The starting design is an antibody Fv that sits along a helical face of integration host factor subunit alpha from Marinomonas sp., holding it mainly through the heavy chain. Every structure and outcome described here is a computed prediction, and none has been tested by experiment.

Target sequence: MGSLTKADLAENLVDSIGLSKKDAKDLVEGFFDVVRSSLIERQQVKLSGFGNFEVREKSQRPGRNPKTGEEIPITARTVVTFRPGQKLKSKVEDYMQE

Starting design: VH: QVQLQESGPGLVKPSETLSLTCTVSGFSVSGNFLHWVRQAPGKGLEWLGVIIGGVLTHYNTPFTSRLTISVDTSKNQFSLKLSSVTAADTAVYYCARQRDQGLDHWGQGTLVTVSS VL: EIVLTQSPDFQSVTPKEKVTITCRASQSVDNKLHWYQQKPDQSPKLLIKHASQLASGIPSRFSGSGSGTDFTLTINSLEAEDAATYYCQQSFLGVTTFGQGTKLEIK

This is the structural model for those sequences.
């Protein structure tokens, strides 16, 4: 089973709303460029009916070696998270229950 | 034919909200990159923000707390709201469409004056 | 933030001469640099996209060059109708910045 790609999204836009192939590609690429810039600038990315992307700053905290039980600190890091909205979660669950 | 046209009040009082609408034809607000740009009298162009596909917005940093860009797909329009205006917000406001990363079509611009 | 600095701020020019306007970016914008012409009381008009591609309907006397941080707009044989203010604009990663503008006047 193949993965859904940006090229596939562009092709779907050609088919569903009649954009040229070039305009569809530019729209998809530009959309993700702006998501990237928004995360870099710490502007929130809220996609209504879908979910949110957030940047979280994780501080150093206690951790444990699962084999030995020894305490090993977890280092500080920056992470990007996606939080699906309830509407998206419900749609995914309902579709699969058939 | 691609066209964009700004509309809204030409006079806004300080501390109130400036509200403008861009009506477009020849393309859909939902499938495009749509920008607001302003120009204070005698000054250069200043980018305000973009709405992409009718859903994703990004604002120029000084405006992130005051600016909202939105669409009305039923009227094929997109709008700008800028809150808490001062005299520094007096400008000609343009809406523009992006293609191939260039702003290839612009509205005629509308002057908004912020004055008591 | 990417800052675009144009040079010169203004220039008085003689018809038929070659005119060069520069735009310098504070960091690389690859080829995502575009040029606009604005005449008094008119909307800006796209001249050049992607540093060097002539926009539709623009006379061939206009050309652009550069990449990274240093860009040039050239008018090879100035005509009277070219008196205007010129802006560079970057679109790197979907964020837009304009240069401060360069005003050309006819001698």
């Amino acid at each position: 089973m193949g993965s859904l790609t940006k090229a596939d999204l562009a092709e779907n836009l050609v088919d569903s709303i009649g954009l040229s192939k070039k305009d569809a590609k530019d729209l998809v690429e530009g959309f993700f460029d702006v998501v990237r810039s928004s995360l870099i600038e710490r502007q929130q990315v809220k996609l209504s009916g879908f979910g949110n992307f957030e940047v979280r700053e994780k501080s150093q905290r206690p951790g444990r070696n699962p084999k030995t039980g020894e305490e090993i600190p977890i280092t500080a890091r920056t992470v990007v998270t996606f939080r699906p909205g309830q509407k998206l979660k419900s749609k995914v669950e309902d579709y699969m229950q058939e | 034919q691609v066209q964009l046209q700004e509309s809204g009040p030409g006079l806004v009082k300080p501390s109130e909200t400036l509200s403008l609408t861009c009506t477009v034809s020849g393309f859909s607000v939902s499938g495009n990159f749509l920008h607001w740009v302003r120009q204070a009298p005698g000054k250069g162009l200043e980018w305000l923000g973009v709405i992409i596909g009718g859903v994703l917005t990004h604002y120029n940093t000084p405006f992130t707390s005051r600016l909202t860009i939105s669409v009305d797909t039923s009227k094929n329009q997109f709008s700008l709201k800028l809150s808490s205006v001062t005299a520094a917000d007096t400008a000609v406001y343009y809406c523009a469409r992006q293609r191939d990363q260039g702003l290839d079509h612009w509205g005629q611009g509308t002057l908004v004056t912020v004055s008591s | 933030e990417i800052v675009l600095t144009q040079s010169p701020d203004f220039q008085s020019v003689t018809p038929k001469e070659k005119v060069t306007i520069t735009c310098r970016a504070s960091q690389s914008v690859d080829n995502k640099l575009h040029w606009y012409q604005q005449k008094p009381d008119q909307s800006p008009k796209l001249l050049i996209k992607h540093a060097s591609q002539l926009a539709s309907g623009i006379p061939s006397r206009f050309s652009g060059s550069g990449s990274g941080t240093d860009f040039t707009l050239t008018i090879n044989s100035l005509e009277a109708e070219d008196a205007a203010t010129y802006y560079c604009q970057q679109s790197f990663l979907g964020v837009t910045t304009f240069g401060q503008g360069t005003k050309l006047e006819i001698k």

Numbering is sequential along each chain, and binder residues are marked heavy or light. At one end of the site, heavy Arg99 and Asp100 of CDR-H3 form salt bridges with target Asp23 and Lys22, respectively. In the middle, heavy Phe33, Ile52 and Leu56 cover a nonpolar patch comprising target Leu27, Gly30, Phe31 and Val34. At the other end, heavy His58 hydrogen-bonds to target Ser38 and Glu41, and the backbone of light Leu93 to target Ser37. Each candidate is built from and compared with the best so far, called the working design.

The first candidate, heavy H58L, is predicted to impair binding severely. The histidine, in CDR-H2, lies against target Val34, Ser37, Ser38 and Gln43 while making its hydrogen bonds. Leucine gives no reliable bound structure, but its inability to form those bonds is a likely cause.

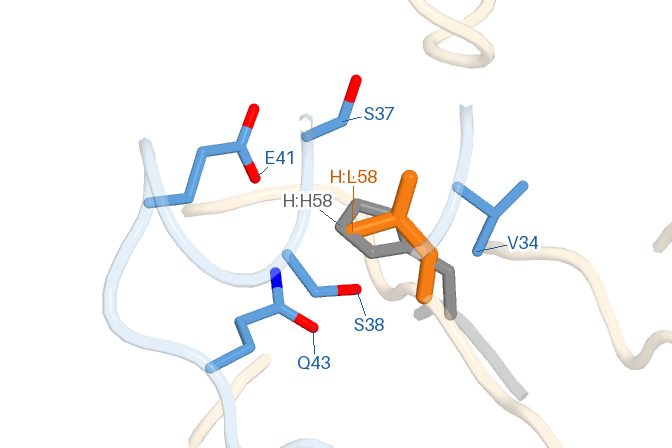
Heavy H58L, with the old side chain in gray, the new one in orange, and target Val34, Ser37, Ser38, Glu41 and Gln43 in blue. In every panel, a dashed line is a polar contact in that particular model; the description keeps to bonds found in a majority of the models.

Heavy G31Q with heavy D100Q is predicted to improve binding slightly. In CDR-H1, heavy Gln31 brushes target Ile17, whereas glycine grazed target Leu19 and Leu27. Heavy Gln100 rests against target Lys22 and hydrogen-bonds to target Asp23, though both CDR-H3 salt bridges disappear. Removing a negative charge near target Asp26 may compensate, but neither mutation can be credited alone. Both enter the working design.

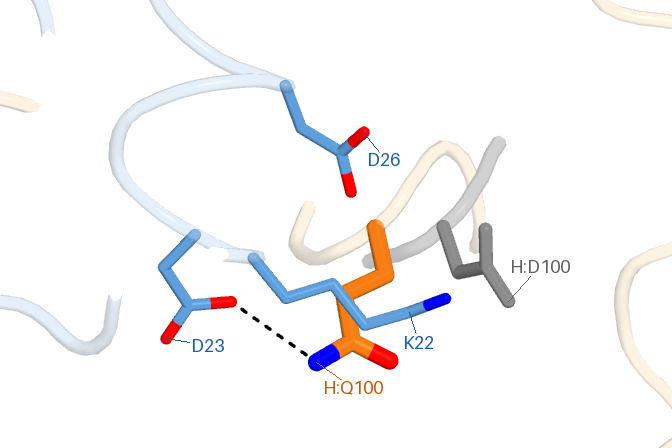
Heavy D100Q beside target Lys22, Asp23 and Asp26.

Light F92N, in CDR-L3, leaves predicted binding essentially unchanged and is not retained. Neither side chain keeps a steady contact with the target, which probably explains why so different a residue is tolerated.

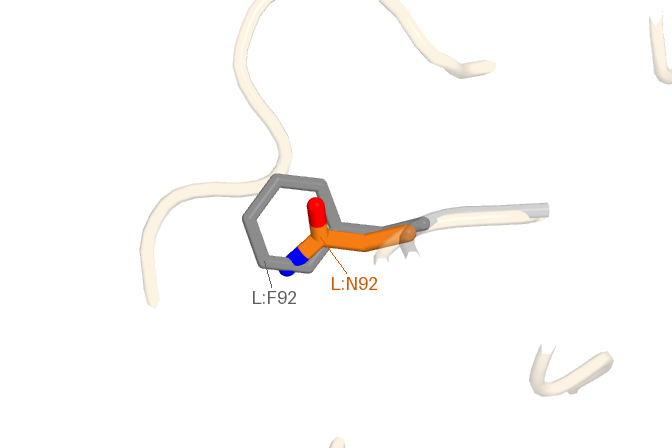
Light F92N, with no target residue close enough to draw.

Heavy L56V is predicted to impair binding greatly. This CDR-H2 leucine reaches both Phe31 and Val34 on the target's helix and Val45 and Leu47 on its strand. The valine candidate cannot be placed with confidence; its shorter side chain may be unable to span that hydrophobic surface.

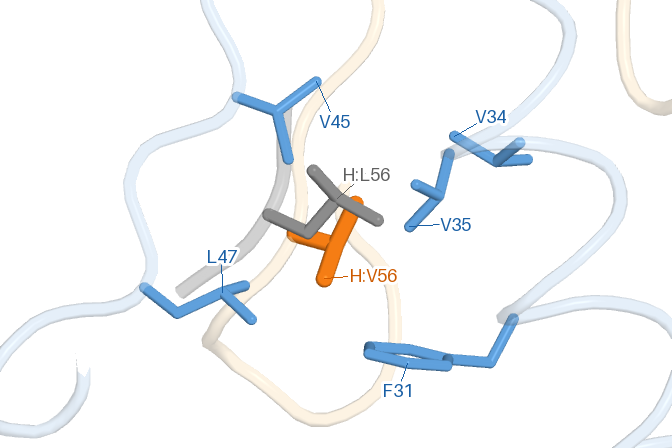
Heavy L56V with target Phe31, Val34, Val35, Val45 and Leu47.

At the same position, heavy L56A is also predicted to impair binding greatly. No dependable pose emerges, but a lone methyl group would be expected to leave still more of the leucine's site uncovered.

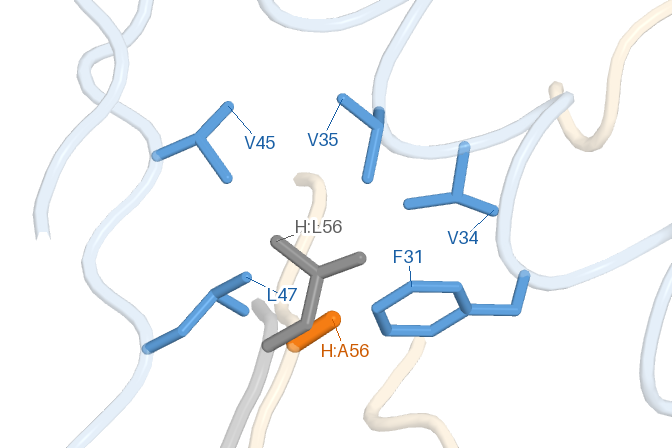
Heavy L56A with target Phe31, Val34, Val35, Val45 and Leu47.

The candidate carrying heavy Q100K is predicted to impair binding. Glutamine lies against target Lys22 and bonds to target Asp23, so lysine would bring one positive charge next to another. Repulsion is plausible, although the new arrangement is too uncertain to show it.

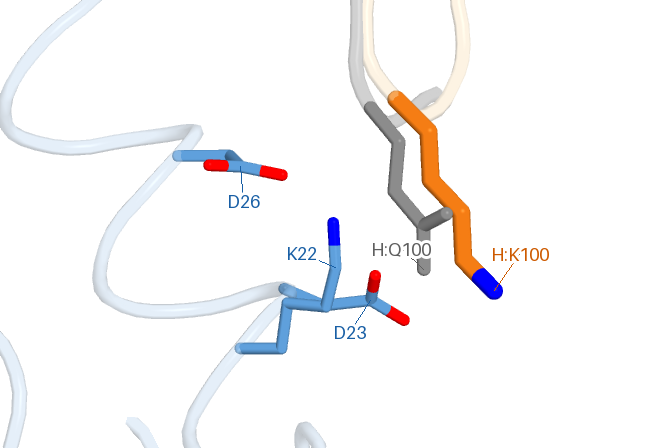
Heavy Q100K near target Lys22, Asp23 and Asp26.

Together, heavy Q101K and light V95H are predicted to impair binding. Heavy Gln101, in CDR-H3, has no lasting target contact, and light Val95, in CDR-L3, only skims target Ser37 and Glu41. With no trustworthy pose for the pair, the contacts do not explain the loss.

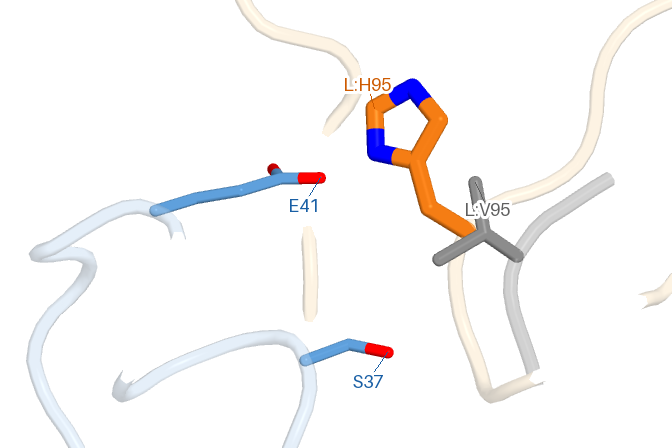
Light V95H beside target Ser37 and Glu41.

Heavy H58N is predicted to impair binding severely. In the working design, the histidine hydrogen-bonds to target Ser38, Glu41 and Gln43. Asparagine can also form hydrogen bonds, yet yields no convincing complex, suggesting that the ring's reach and shape matter along with its polarity.

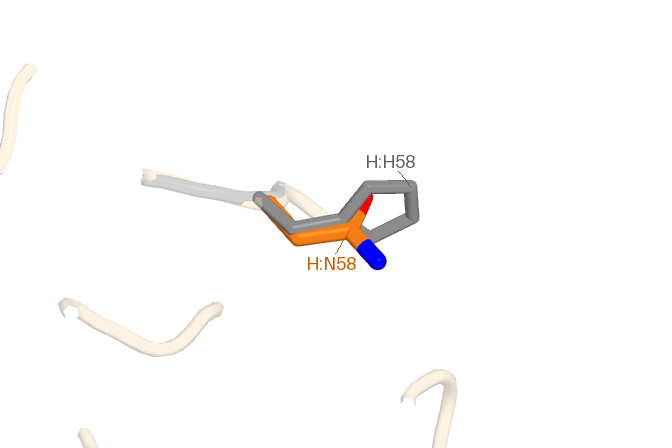
Heavy H58N, with the old binder laid onto the new pose and no target residue close enough to draw.

In CDR-H1, heavy F33L is predicted to impair binding. Leucine meets target Leu27 and Gly30 just as phenylalanine does, and heavy Arg99 regains its salt bridge. However, heavy Leu56 loses target Val45 and Leu47, and heavy Gln100 no longer rests on target Lys22. The broad ring may help seat the neighbouring loops.

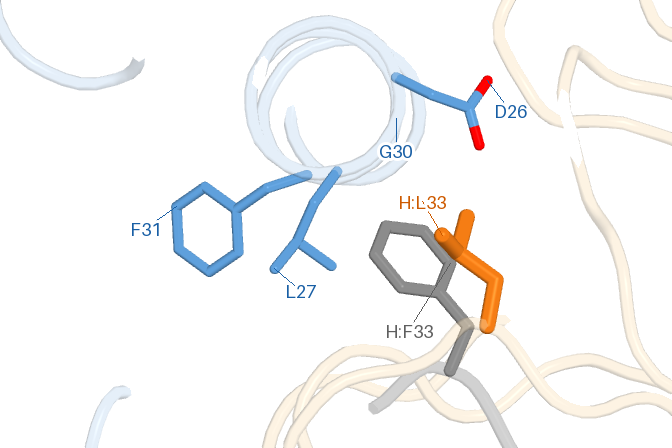
Heavy F33L with target Asp26, Leu27, Gly30 and Phe31.

Heavy L56F is predicted to impair binding, though less than the smaller replacements. The ring keeps target Val34, Val45 and Leu47 and adds Val35 and Ser38, but loses target Phe31. Since both smaller and larger side chains fall short, this site appears to select for shape as well as hydrophobicity.

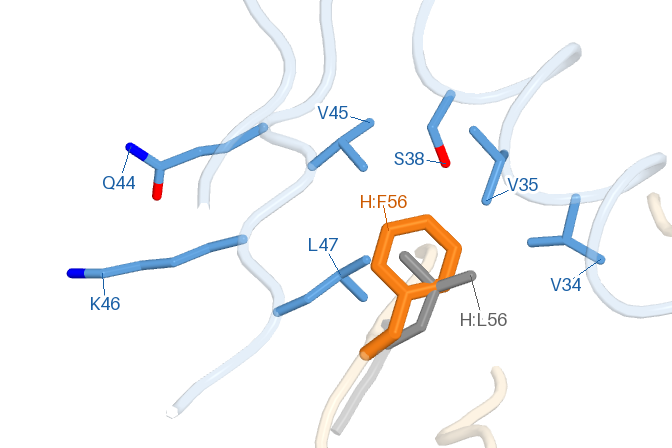
Heavy L56F among target Val34, Val35, Ser38, Val45 and Leu47.

Heavy Q31F is predicted to improve binding slightly. Where glutamine only brushes target Ile17, phenylalanine settles against target Leu13, Ile17 and Leu27, plausibly burying more nonpolar surface at the edge of the site. The salt bridge from heavy Arg99 to target Asp23 returns, while heavy Leu56 loses target Val45. The mutation is carried forward.

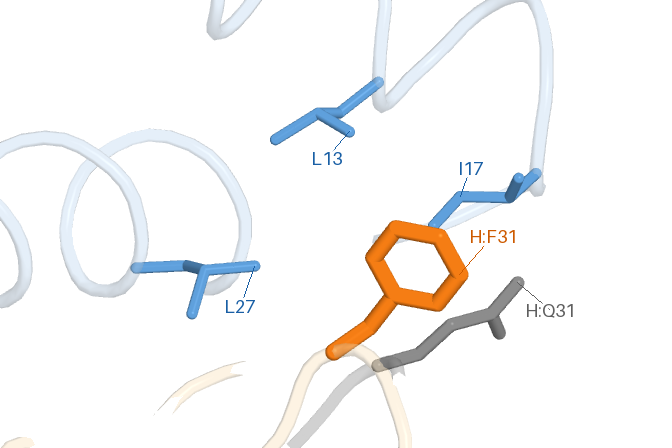
Heavy Q31F with target Leu13, Ile17 and Leu27.

The pairing of heavy Q98R and heavy Q100D is predicted to improve binding. Heavy position 98, previously without a steady partner, now forms a salt bridge with target Asp26. Heavy Asp100 gives up glutamine's hydrogen bond to target Asp23 and restores the bridge to target Lys22, while heavy Phe33 and Gln101 also engage target Asp26. Matching the helix's charges probably accounts for the gain, although the mutations are not tested separately. This candidate becomes the working design.

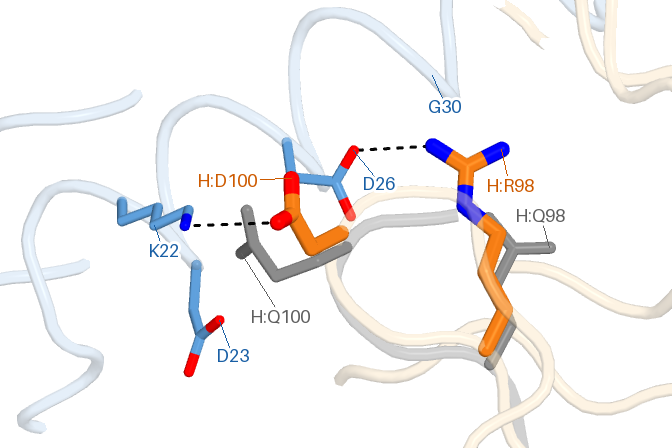
Heavy Q98R and Q100D with target Lys22, Asp23, Asp26 and Gly30.

On its own, light V95H is predicted to impair binding. Valine hardly reaches target Glu41, whereas histidine presses against it and forms a hydrogen bond. Meanwhile heavy His58 loses its close packing with that glutamate, so the new contact may come at the expense of a more useful one.

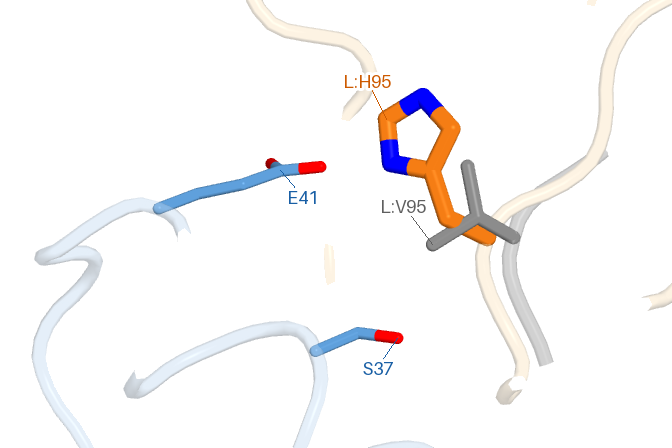
Light V95H with target Ser37 and Glu41.

Heavy I52L, in CDR-H2, is predicted to improve binding by a small margin. The side chain keeps target Phe31 and exchanges target Val34 for Leu27, while framework residue heavy Thr61 gains a hydrogen bond to target Glu41. Leucine's branching may fit the patch better, although heavy Phe33 and His58 lose some contact and heavy Asp100 approaches the like charge of target Asp26. The working design takes up this mutation.

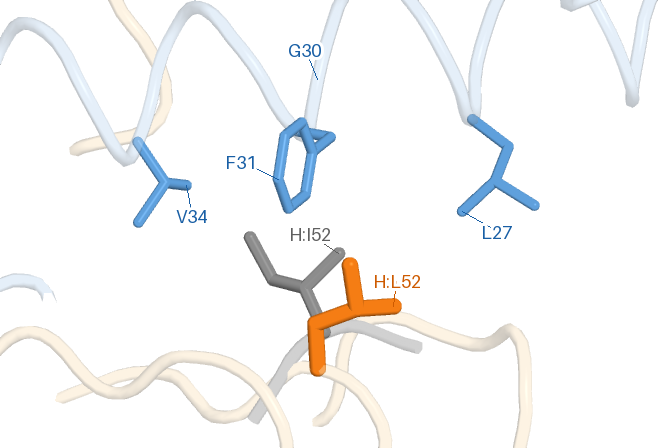
Heavy I52L with target Leu27, Gly30, Phe31 and Val34.

With heavy S30A, predicted binding stays about the same. Neither residue at this CDR-H1 position engages the target steadily, and the serine is kept.

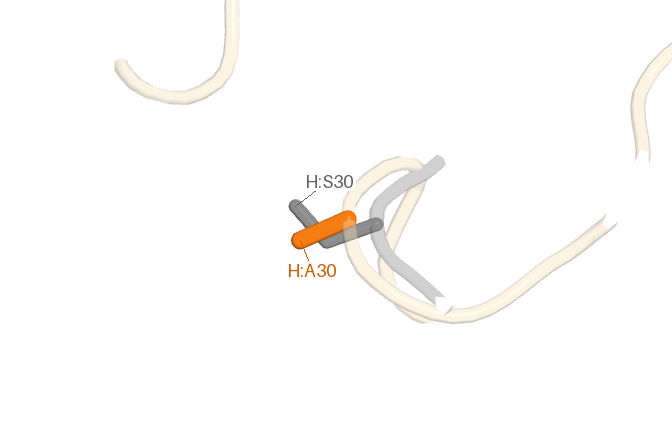
Heavy S30A, with no target residue near enough to show.

Applied to the present working design, heavy Q101K with light V95H is again predicted to impair binding. Heavy Lys101 trades glutamine's faint contact with target Asp26 for a salt bridge to target Asp33, and light His95 bonds to target Ser37 and Glu41. But heavy Arg98 loses its bridge to target Asp26, and light Leu93 releases target Arg36 and Ser37. The new interactions apparently do not repay those displaced.

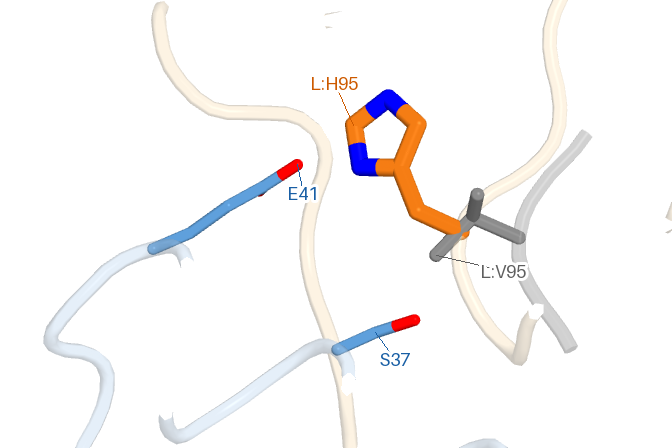
Light V95H next to target Ser37 and Glu41.

Heavy L56V combined with light V95H is predicted to impair binding severely. Heavy Val56 retains target Phe31 and Val34 but falls short of Val35. Light His95 bonds to target Glu41 as heavy His58 loses its own bond there, again suggesting competition. Each mutation is also unfavorable alone in an earlier candidate.

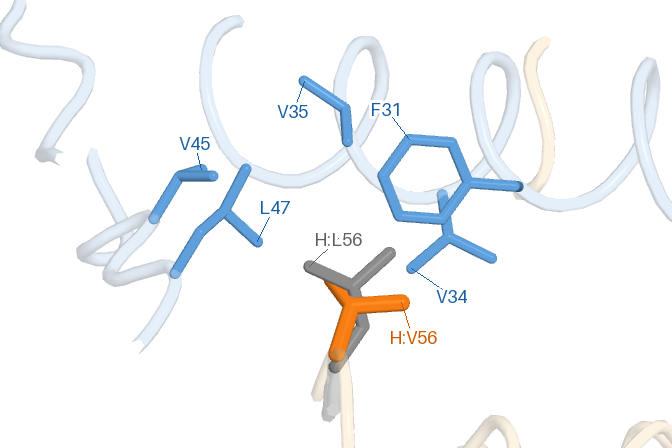
Heavy L56V among target Phe31, Val34, Val35, Val45 and Leu47.

Heavy V55L with light G94A is predicted to impair binding greatly. Heavy position 55, in CDR-H2, stays at the fringe of target Lys46 and Leu47. In CDR-L3, light Ala94 makes backbone hydrogen bonds to target Ser37 and Glu41, where glycine only grazed target Asp33 and Val34. Heavy His58 loses its packing against target Ser37 and Glu41, and heavy Leu56 loses target Val35. Disturbing these two residues may explain the result, but neither mutation is isolated.

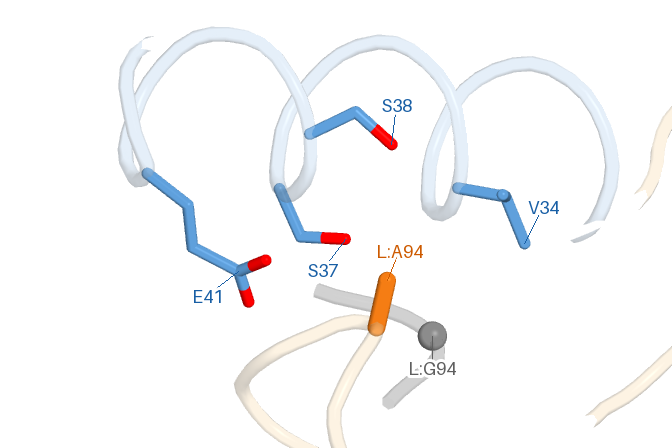
Light G94A, with the old binder laid onto the new pose, near target Val34, Ser37, Ser38 and Glu41.

Heavy G53N with heavy H58F is predicted to impair binding severely. The CDR-H2 glycine has no steady target contact, and phenylalanine offers a ring without the nitrogens through which histidine bonds to target Ser38 and Glu41. That loss fits the other replacements of heavy His58, but the pose is unreliable and heavy Asn53 may contribute.

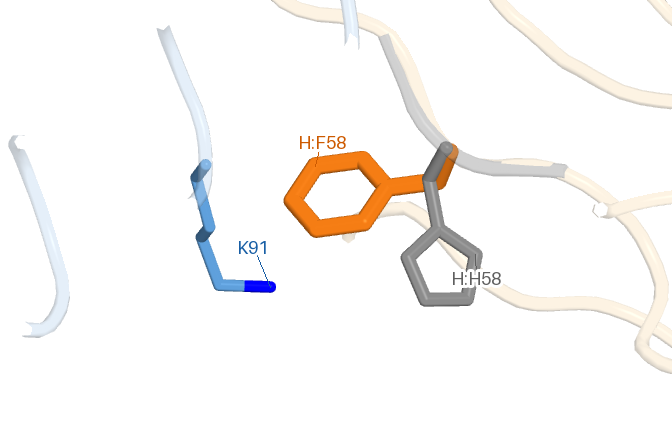
Heavy H58F with target Lys91.

The best design overall is the working design reached with heavy I52L. It differs from the start by heavy G31F, I52L and Q98R, heavy position 100 having returned to aspartate. It is predicted to bind far better than the start, with moderate confidence in the modelled interface.

Final design: VH: QVQLQESGPGLVKPSETLSLTCTVSGFSVSFNFLHWVRQAPGKGLEWLGVILGGVLTHYNTPFTSRLTISVDTSKNQFSLKLSSVTAADTAVYYCARRRDQGLDHWGQGTLVTVSS VL: EIVLTQSPDFQSVTPKEKVTITCRASQSVDNKLHWYQQKPDQSPKLLIKHASQLASGIPSRFSGSGSGTDFTLTINSLEAEDAATYYCQQSFLGVTTFGQGTKLEIK

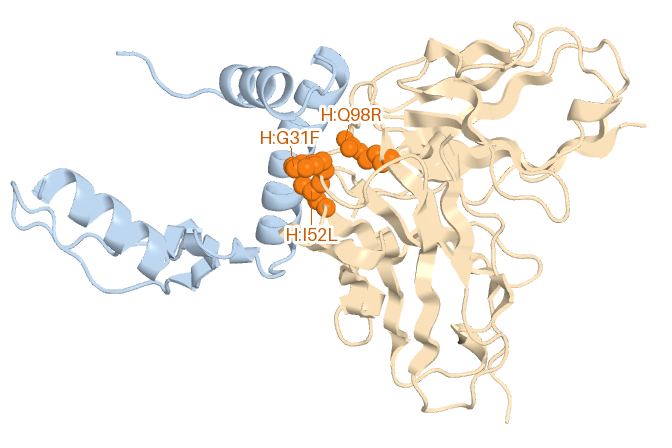
The final complex, with the target in pale blue, the binder in pale orange, and side chains that differ from the start as orange spheres.

For this target, the predictions favor a hydrophobic centre flanked by well-matched polar groups. The clearest preferences are leucine at heavy 56, against target Phe31, Val34 and Val35, and histidine at heavy 58, bonding to target Ser38 and Glu41. Around target Leu27 they favor phenylalanine at heavy 33 and, more modestly, phenylalanine at heavy 31 and leucine at heavy 52. At the charged end, they favor heavy Arg98, Arg99 and Asp100 as a set, facing target Asp26, Asp23 and Lys22, respectively. They argue against shrinking or enlarging heavy Leu56, replacing heavy His58, putting lysine at heavy 100, or adding light-chain contacts near target Glu41 that unsettle the histidine already there.